Mutating a nanobody against ribonuclease VapC

The target is ribonuclease VapC from Actinomycetes, possibly a single domain of it: MIALDASVLIAVLRSADPHHDAALGVFERDDEFVAHTLTLAEVLTGAVRTGQDQELVDLFTRLGIQELGRLENEALRLARLRAETPLKLPDCCVLLAAESQLAALATFDARLAATAAGRGVSVIGG

The starting nanobody and first baseline, numbered sequentially along its chain: EVQLVESGGGLVQAGGSLRLSCVASGITVKSHVMAWYRQPPGNERDWVATILAGFIAYADSVKGRFTVSRDNAKNTLYLQMNSLEPEDTATYYCWDYTNNIWGQGTLVTVSS

All structures and effects on binding are computed predictions, not measurements.

The first variant is S31P, in the binder's CDR1. S31 rests against target H20 and hydrogen-bonds to it through its backbone. With S31P, the binder is predicted to bind the target less readily, and the baseline stays. The variant cannot be placed reliably, so its contacts are unknown. Proline lacks an amide hydrogen and restricts the backbone, which may disturb the bond to H20.

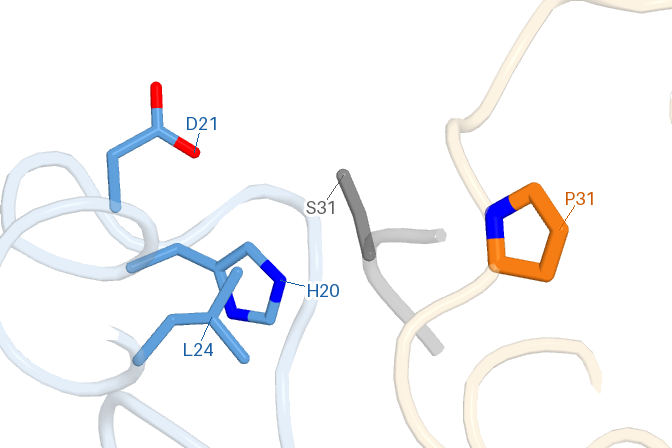
S31P laid onto the baseline pose near target H20, D21 and L24, with the old side chain gray, the new one orange and target residues blue. The close-ups each come from a single predicted structure, whose polar contacts are dashed; the text counts only contacts that most of the models share.

Next is S31F+T98R, which changes the same serine and a CDR3 threonine that only grazes target L13 and S15. In this model, the pair appears to leave the binder worse at binding, and it is dropped. The pose is uncertain. Phenylalanine may suit the polar surroundings of H20 poorly, or arginine may be repelled by target R14, but the two effects cannot be separated.

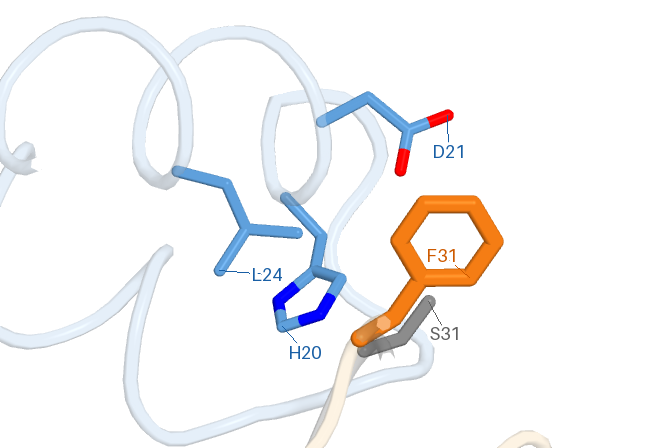
S31F laid onto the baseline pose near target H20, D21 and L24.

A53L enlarges a CDR2 alanine that sits against target L24 and E28. Edited this way, the binder is expected to bind less strongly, so alanine stays. No dependable pose emerges. A plausible reading is that leucine reaches too far for a spot already close to the target helix.

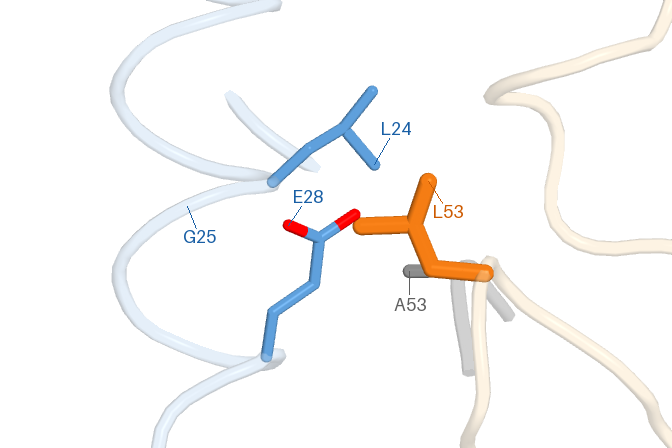
A53L laid onto the baseline pose near target L24, G25 and E28.

T50S removes a methyl group from a CDR2 residue that only brushes target L59 and R62. Carrying T50S, the binder forms a predicted interaction that roughly matches the baseline's, and the mutation is not kept. The methyl may contribute little, although an uncertain pose makes that inference tentative.

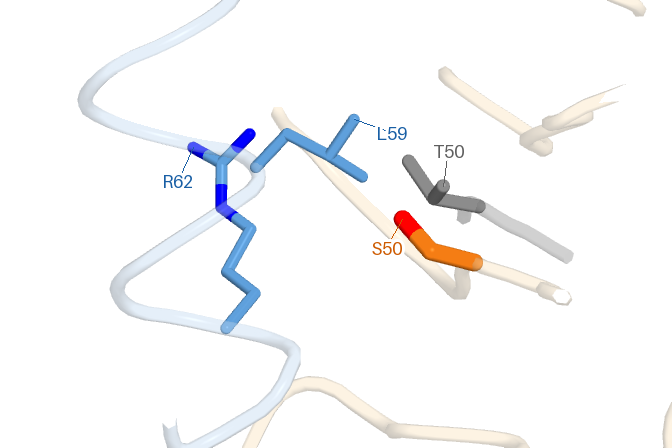
T50S near target L59 and R62.

F55W+W95D changes two aromatic residues of the binder. F55 in CDR2 lies against target R62 and L63, and W95 in CDR3 against target E55. Upon these mutations, the modelled complex forms less readily, and both are discarded. The binder's placement is unresolved. Aspartate would replace a broad ring with a negative charge beside E55, a likely penalty, though the larger ring at 55 could also be responsible.

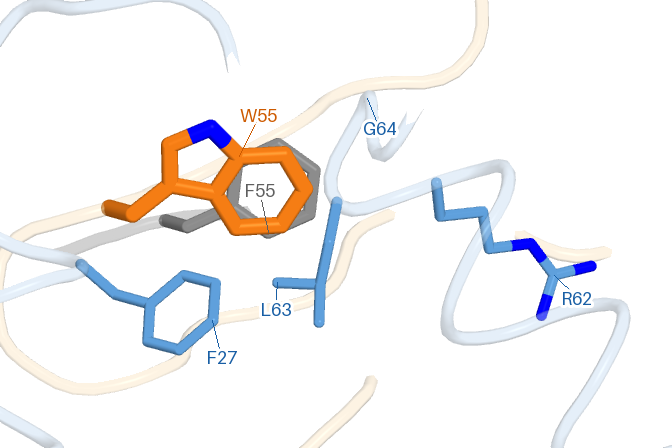
F55W near target F27, R62 and L63.

S31L+V33D+Y97S alters the serine at target H20, a CDR1 valine touching target L59, and a CDR3 tyrosine. That tyrosine lies across target L13, Q52, E55 and L56, and its backbone hydrogen-bonds to Q52. The binder is now predicted to bind less readily, and the baseline holds. There is no trustworthy pose to inspect. A charge against L59 and the loss of a large ring could each spoil nonpolar contact, and the share of S31L is unknown.

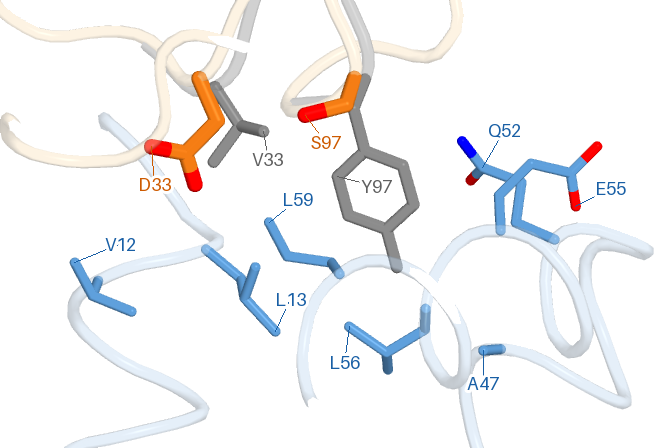
Y97S and V33D laid onto the baseline pose near target L13, Q52, E55, L56 and L59.

S31R puts a long, positively charged side chain in place of the serine that contacts target H20. In this model, S31R appears to make the binder better at binding, and the variant becomes the baseline. R31 keeps the contact and backbone bond with H20, and adds a salt bridge to target D21 and a hydrogen bond to the backbone of target S15. Binder A57 loses its contact with target R62. The gain probably comes from arginine reaching polar partners too distant for serine.

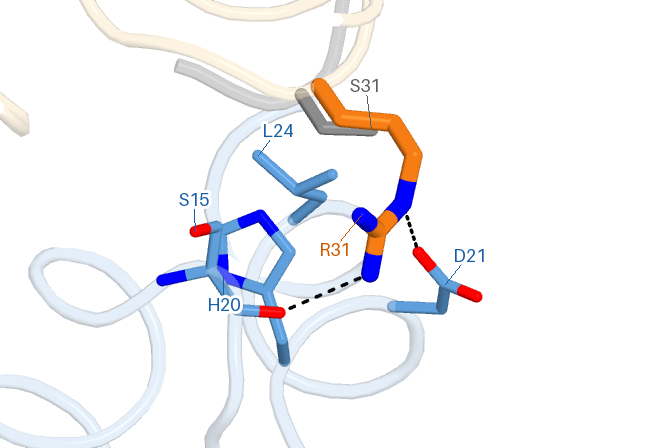
S31R with target S15, H20, D21 and L24.

K30Y+T98E replaces a CDR1 lysine that has no steady target contact and the threonine at the edge of target L13 and S15. With this pair, the binder is expected to bind far more strongly, and both mutations enter the baseline. Y30 lies against target L24 and hydrogen-bonds to E28. E98 contacts target R14 and S15, hydrogen-bonding to both the side chain and backbone of S15. Elsewhere, binder L52 gains target F27, while binder F55 leaves R62. Two underused positions now have partners, which likely explains the gain, though neither mutation can be credited alone.

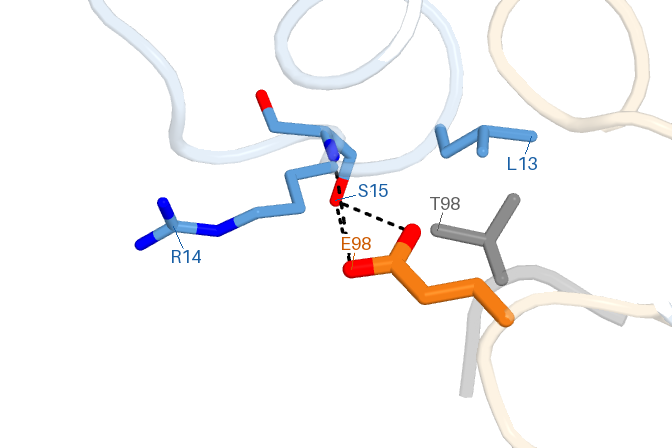
T98E with target L13, R14 and S15.

A53F+Y97M changes the alanine against target L24 and E28 and the tyrosine that, in this baseline, contacts target L13, E55 and L59. Carrying both, the binder forms a predicted interaction far weaker than the baseline's, and neither is kept. F53 still touches L24 and E28. M97 contacts E55, L56 and L59 and makes a backbone hydrogen bond to Q52, but loses L13. Binder H32 gains a bond to target S15 and F55 returns to R62, while the Y30 bond to E28 and the L52 contact with F27 disappear. A bulky residue at 53 may displace its neighbors, though losing the tyrosine could matter as much.

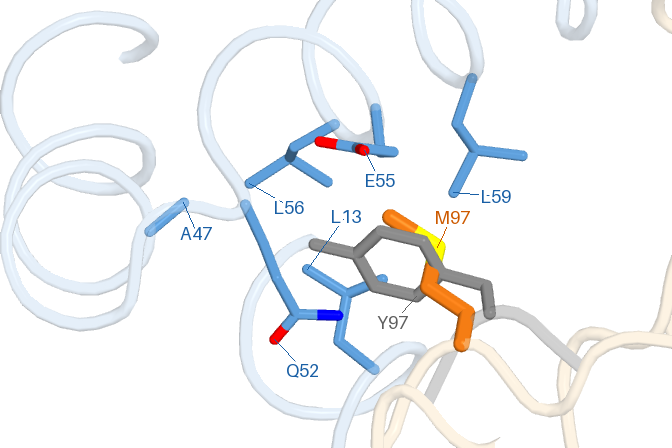
Y97M with target L13, Q52, E55, L56 and L59.

A57S adds a hydroxyl to a CDR2 alanine that now only skims target R62. Upon A57S, the modelled complex forms more readily, and this becomes the baseline. S57 hydrogen-bonds to the backbone of R62. Serine probably helps by supplying a polar partner with very little added bulk.

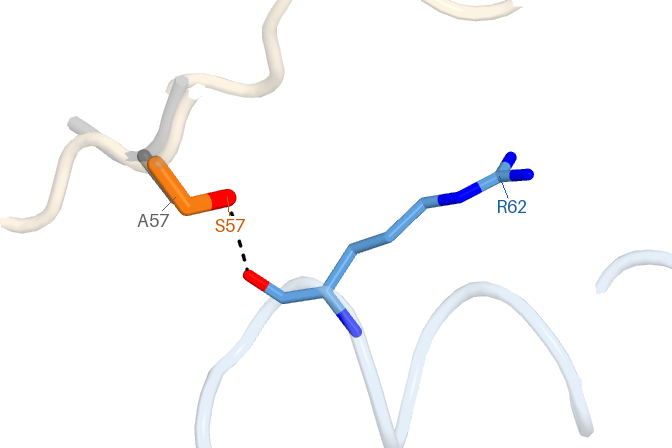
A57S with target R62.

R31Y+F55G replaces the arginine that engages target S15, H20, D21 and L24, along with binder F55. In the current baseline, F55 rests on target F33 and L63 and shares a backbone hydrogen bond with F27. With these mutations, the binder is predicted to bind less readily, so the baseline stands. Y31 retains H20 and L24 but loses the salt bridge and the S15 bond, and G55 makes no lasting contact. Binder Y30 and G54 also lose interactions with target E28, and A53 loses F27. The cost likely reflects losses in both loops.

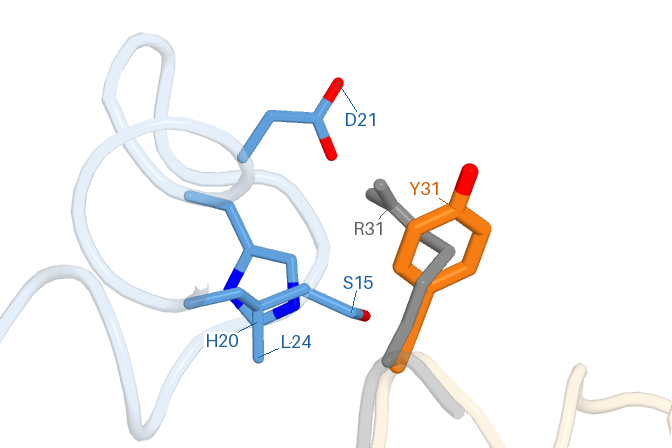
R31Y with target S15, H20, D21 and L24.

Y30S+V33I+A53F changes the tyrosine on target L24 and E28, the valine on target L59, and the alanine now touching target L24, F27 and E28. In this model, the combination appears to leave the binder far worse at binding, and it is set aside. S30 hardly reaches L24, I33 still meets L59, and F53 retains only E28. Binder L52 picks up L24, but R31 loses it, and F55 loses F33 and its bond to F27. Both variants containing A53F fare much worse, which suggests crowding, although removing the Y30 ring and hydroxyl is another likely cost here.

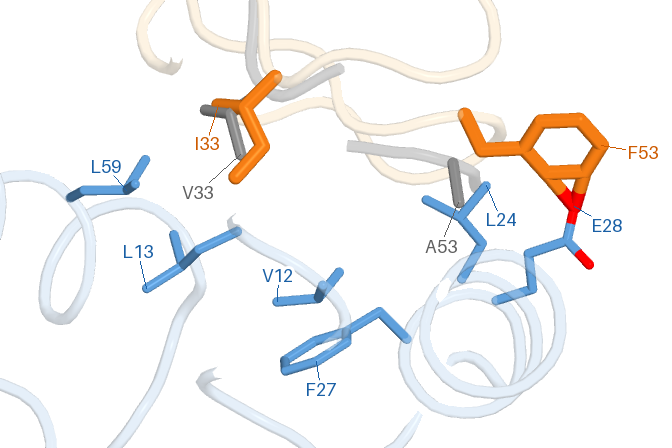
A53F and V33I with target L24, F27, E28 and L59.

Y30R+R31H replaces the tyrosine hydrogen-bonded to target E28 and the arginine paired with target D21. So edited, the binder is expected to bind less strongly, and the baseline is unchanged. R30 makes only glancing contact with target L24 and does not pair with E28, despite their opposite charges. H31 keeps only the H20 interactions. In CDR2, L52 gains L24, but A53, G54 and F55 lose interactions with target F27 or E28. Histidine is probably too short and too weakly charged to replace arginine, though its effect is not isolated.

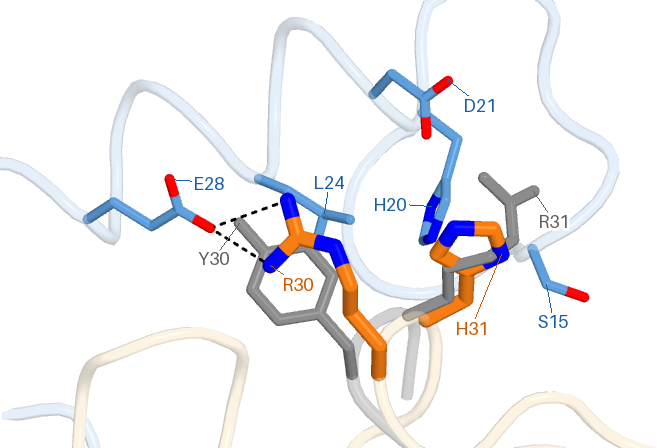
R31H and Y30R with target S15, H20, D21, L24 and E28.

H32S shrinks a CDR1 histidine that leans on target S15. Carrying H32S, the binder forms a weaker predicted interaction than the baseline, so histidine stays. S32 has no persistent target contact, and binder Y30 and W95 lose target L24 and E55, respectively. The ring may both fill space beside S15 and help position the surrounding loops.

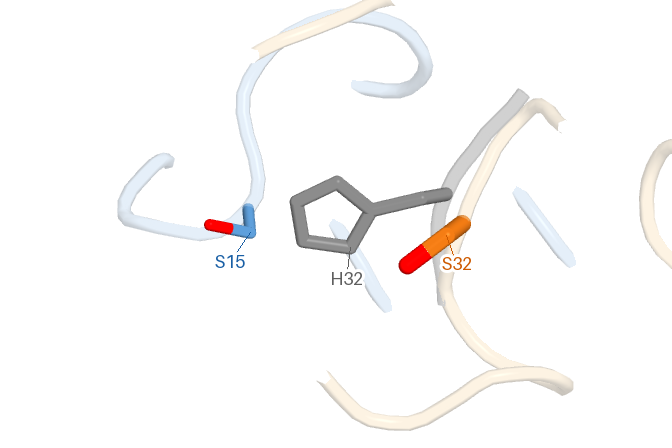
H32S near target S15.

A53V+G54K+F55R rewrites a stretch of CDR2. A53 touches target L24, F27 and E28, the G54 backbone hydrogen-bonds to E28, and F55 contacts target F33 and L63 with a backbone bond to F27. Upon these mutations, the modelled complex forms more readily, and the variant becomes the baseline. V53 keeps alanine's partners, while K54 only brushes E28. R55 lies against F27 and F33 and hydrogen-bonds to the backbones of target F27, R29 and D31. Binder S57 adds contact with R62, while Y30 loses L24 and L52 loses V12. Arginine's ability to donate hydrogen bonds to several backbone carbonyls is a plausible source of the gain, but no variant tests it alone.

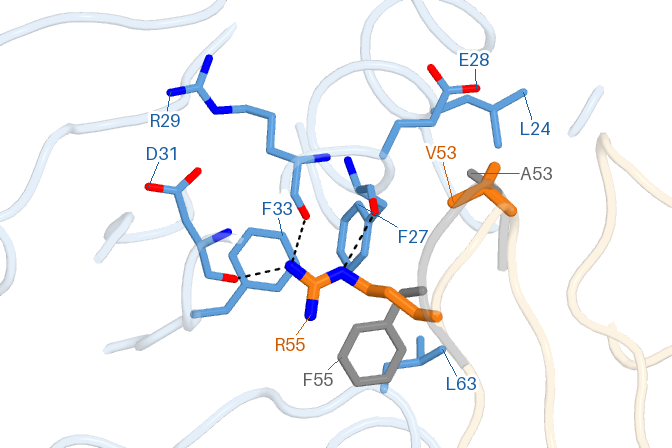
F55R and A53V with target L24, F27, E28, R29, D31 and F33.

T50Q+L52A changes a threonine on the fringe of target L59, R62 and L63, and a CDR2 leucine seated against target F27 and L63. The binder is now predicted to bind less readily, and both mutations are dropped. Q50 contacts L59 and R62 and hydrogen-bonds to the L59 backbone. However, A52 scarcely reaches L63, and binder framework residue Y37 loses its hydrogen bond to R62. The lost hydrophobic contact may outweigh what glutamine adds.

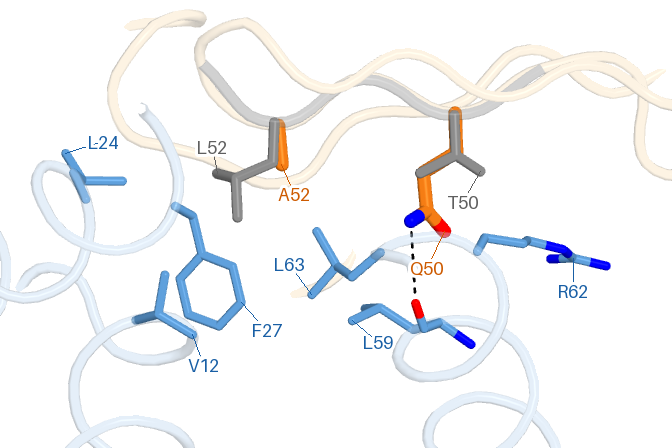
T50Q and L52A with target F27, L59, R62 and L63.

The best design overall carries K30Y+S31R+A53V+G54K+F55R+A57S+T98E. It has a confidently modelled interface and is predicted to bind far better than the starting nanobody: EVQLVESGGGLVQAGGSLRLSCVASGITVYRHVMAWYRQPPGNERDWVATILVKRISYADSVKGRFTVSRDNAKNTLYLQMNSLEPEDTATYYCWDYENNIWGQGTLVTVSS

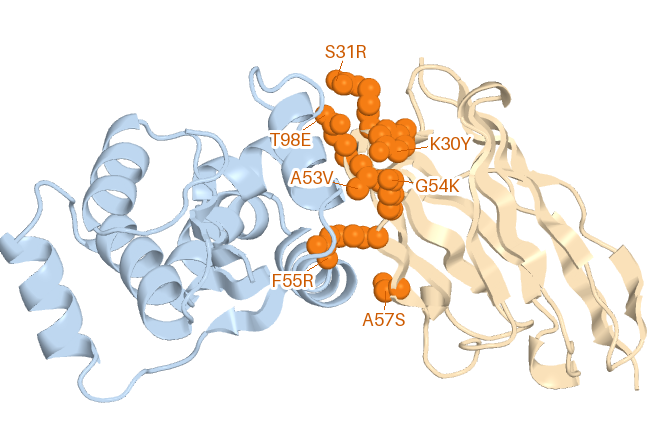
The final complex, with the target pale blue, the binder pale orange and side chains that differ from the start as orange spheres.

Against this target, the predictions favor nonpolar contacts supported by well-placed polar bonds. On the binder, V33 and Y97 cover target L59, Y97 also meets L13, and L52 sits on F27 and L63. W95 rests against target E55, while framework Y37 and W47 engage R62. Position 53 seems to need a compact side chain, alanine or valine, against target L24, F27 and E28.

The clearest polar preferences, each tested alone, are arginine at binder position 31 for target D21 and S15, serine at 57 for the R62 backbone, and histidine over serine at 32. Favored as parts of combinations are tyrosine at 30 for target E28, glutamate at 98 for the R14 and S15 loop, and arginine at 55 for the backbone of F27, R29 and D31. K54 is carried along without a clear role.

The predictions disfavor proline at binder position 31 and leucine at 53. With less certainty, since these mutations come in groups, they also argue against phenylalanine at 53, rings or leucine at 31, aspartate at 33 or 95, and giving up Y30, L52 or Y97.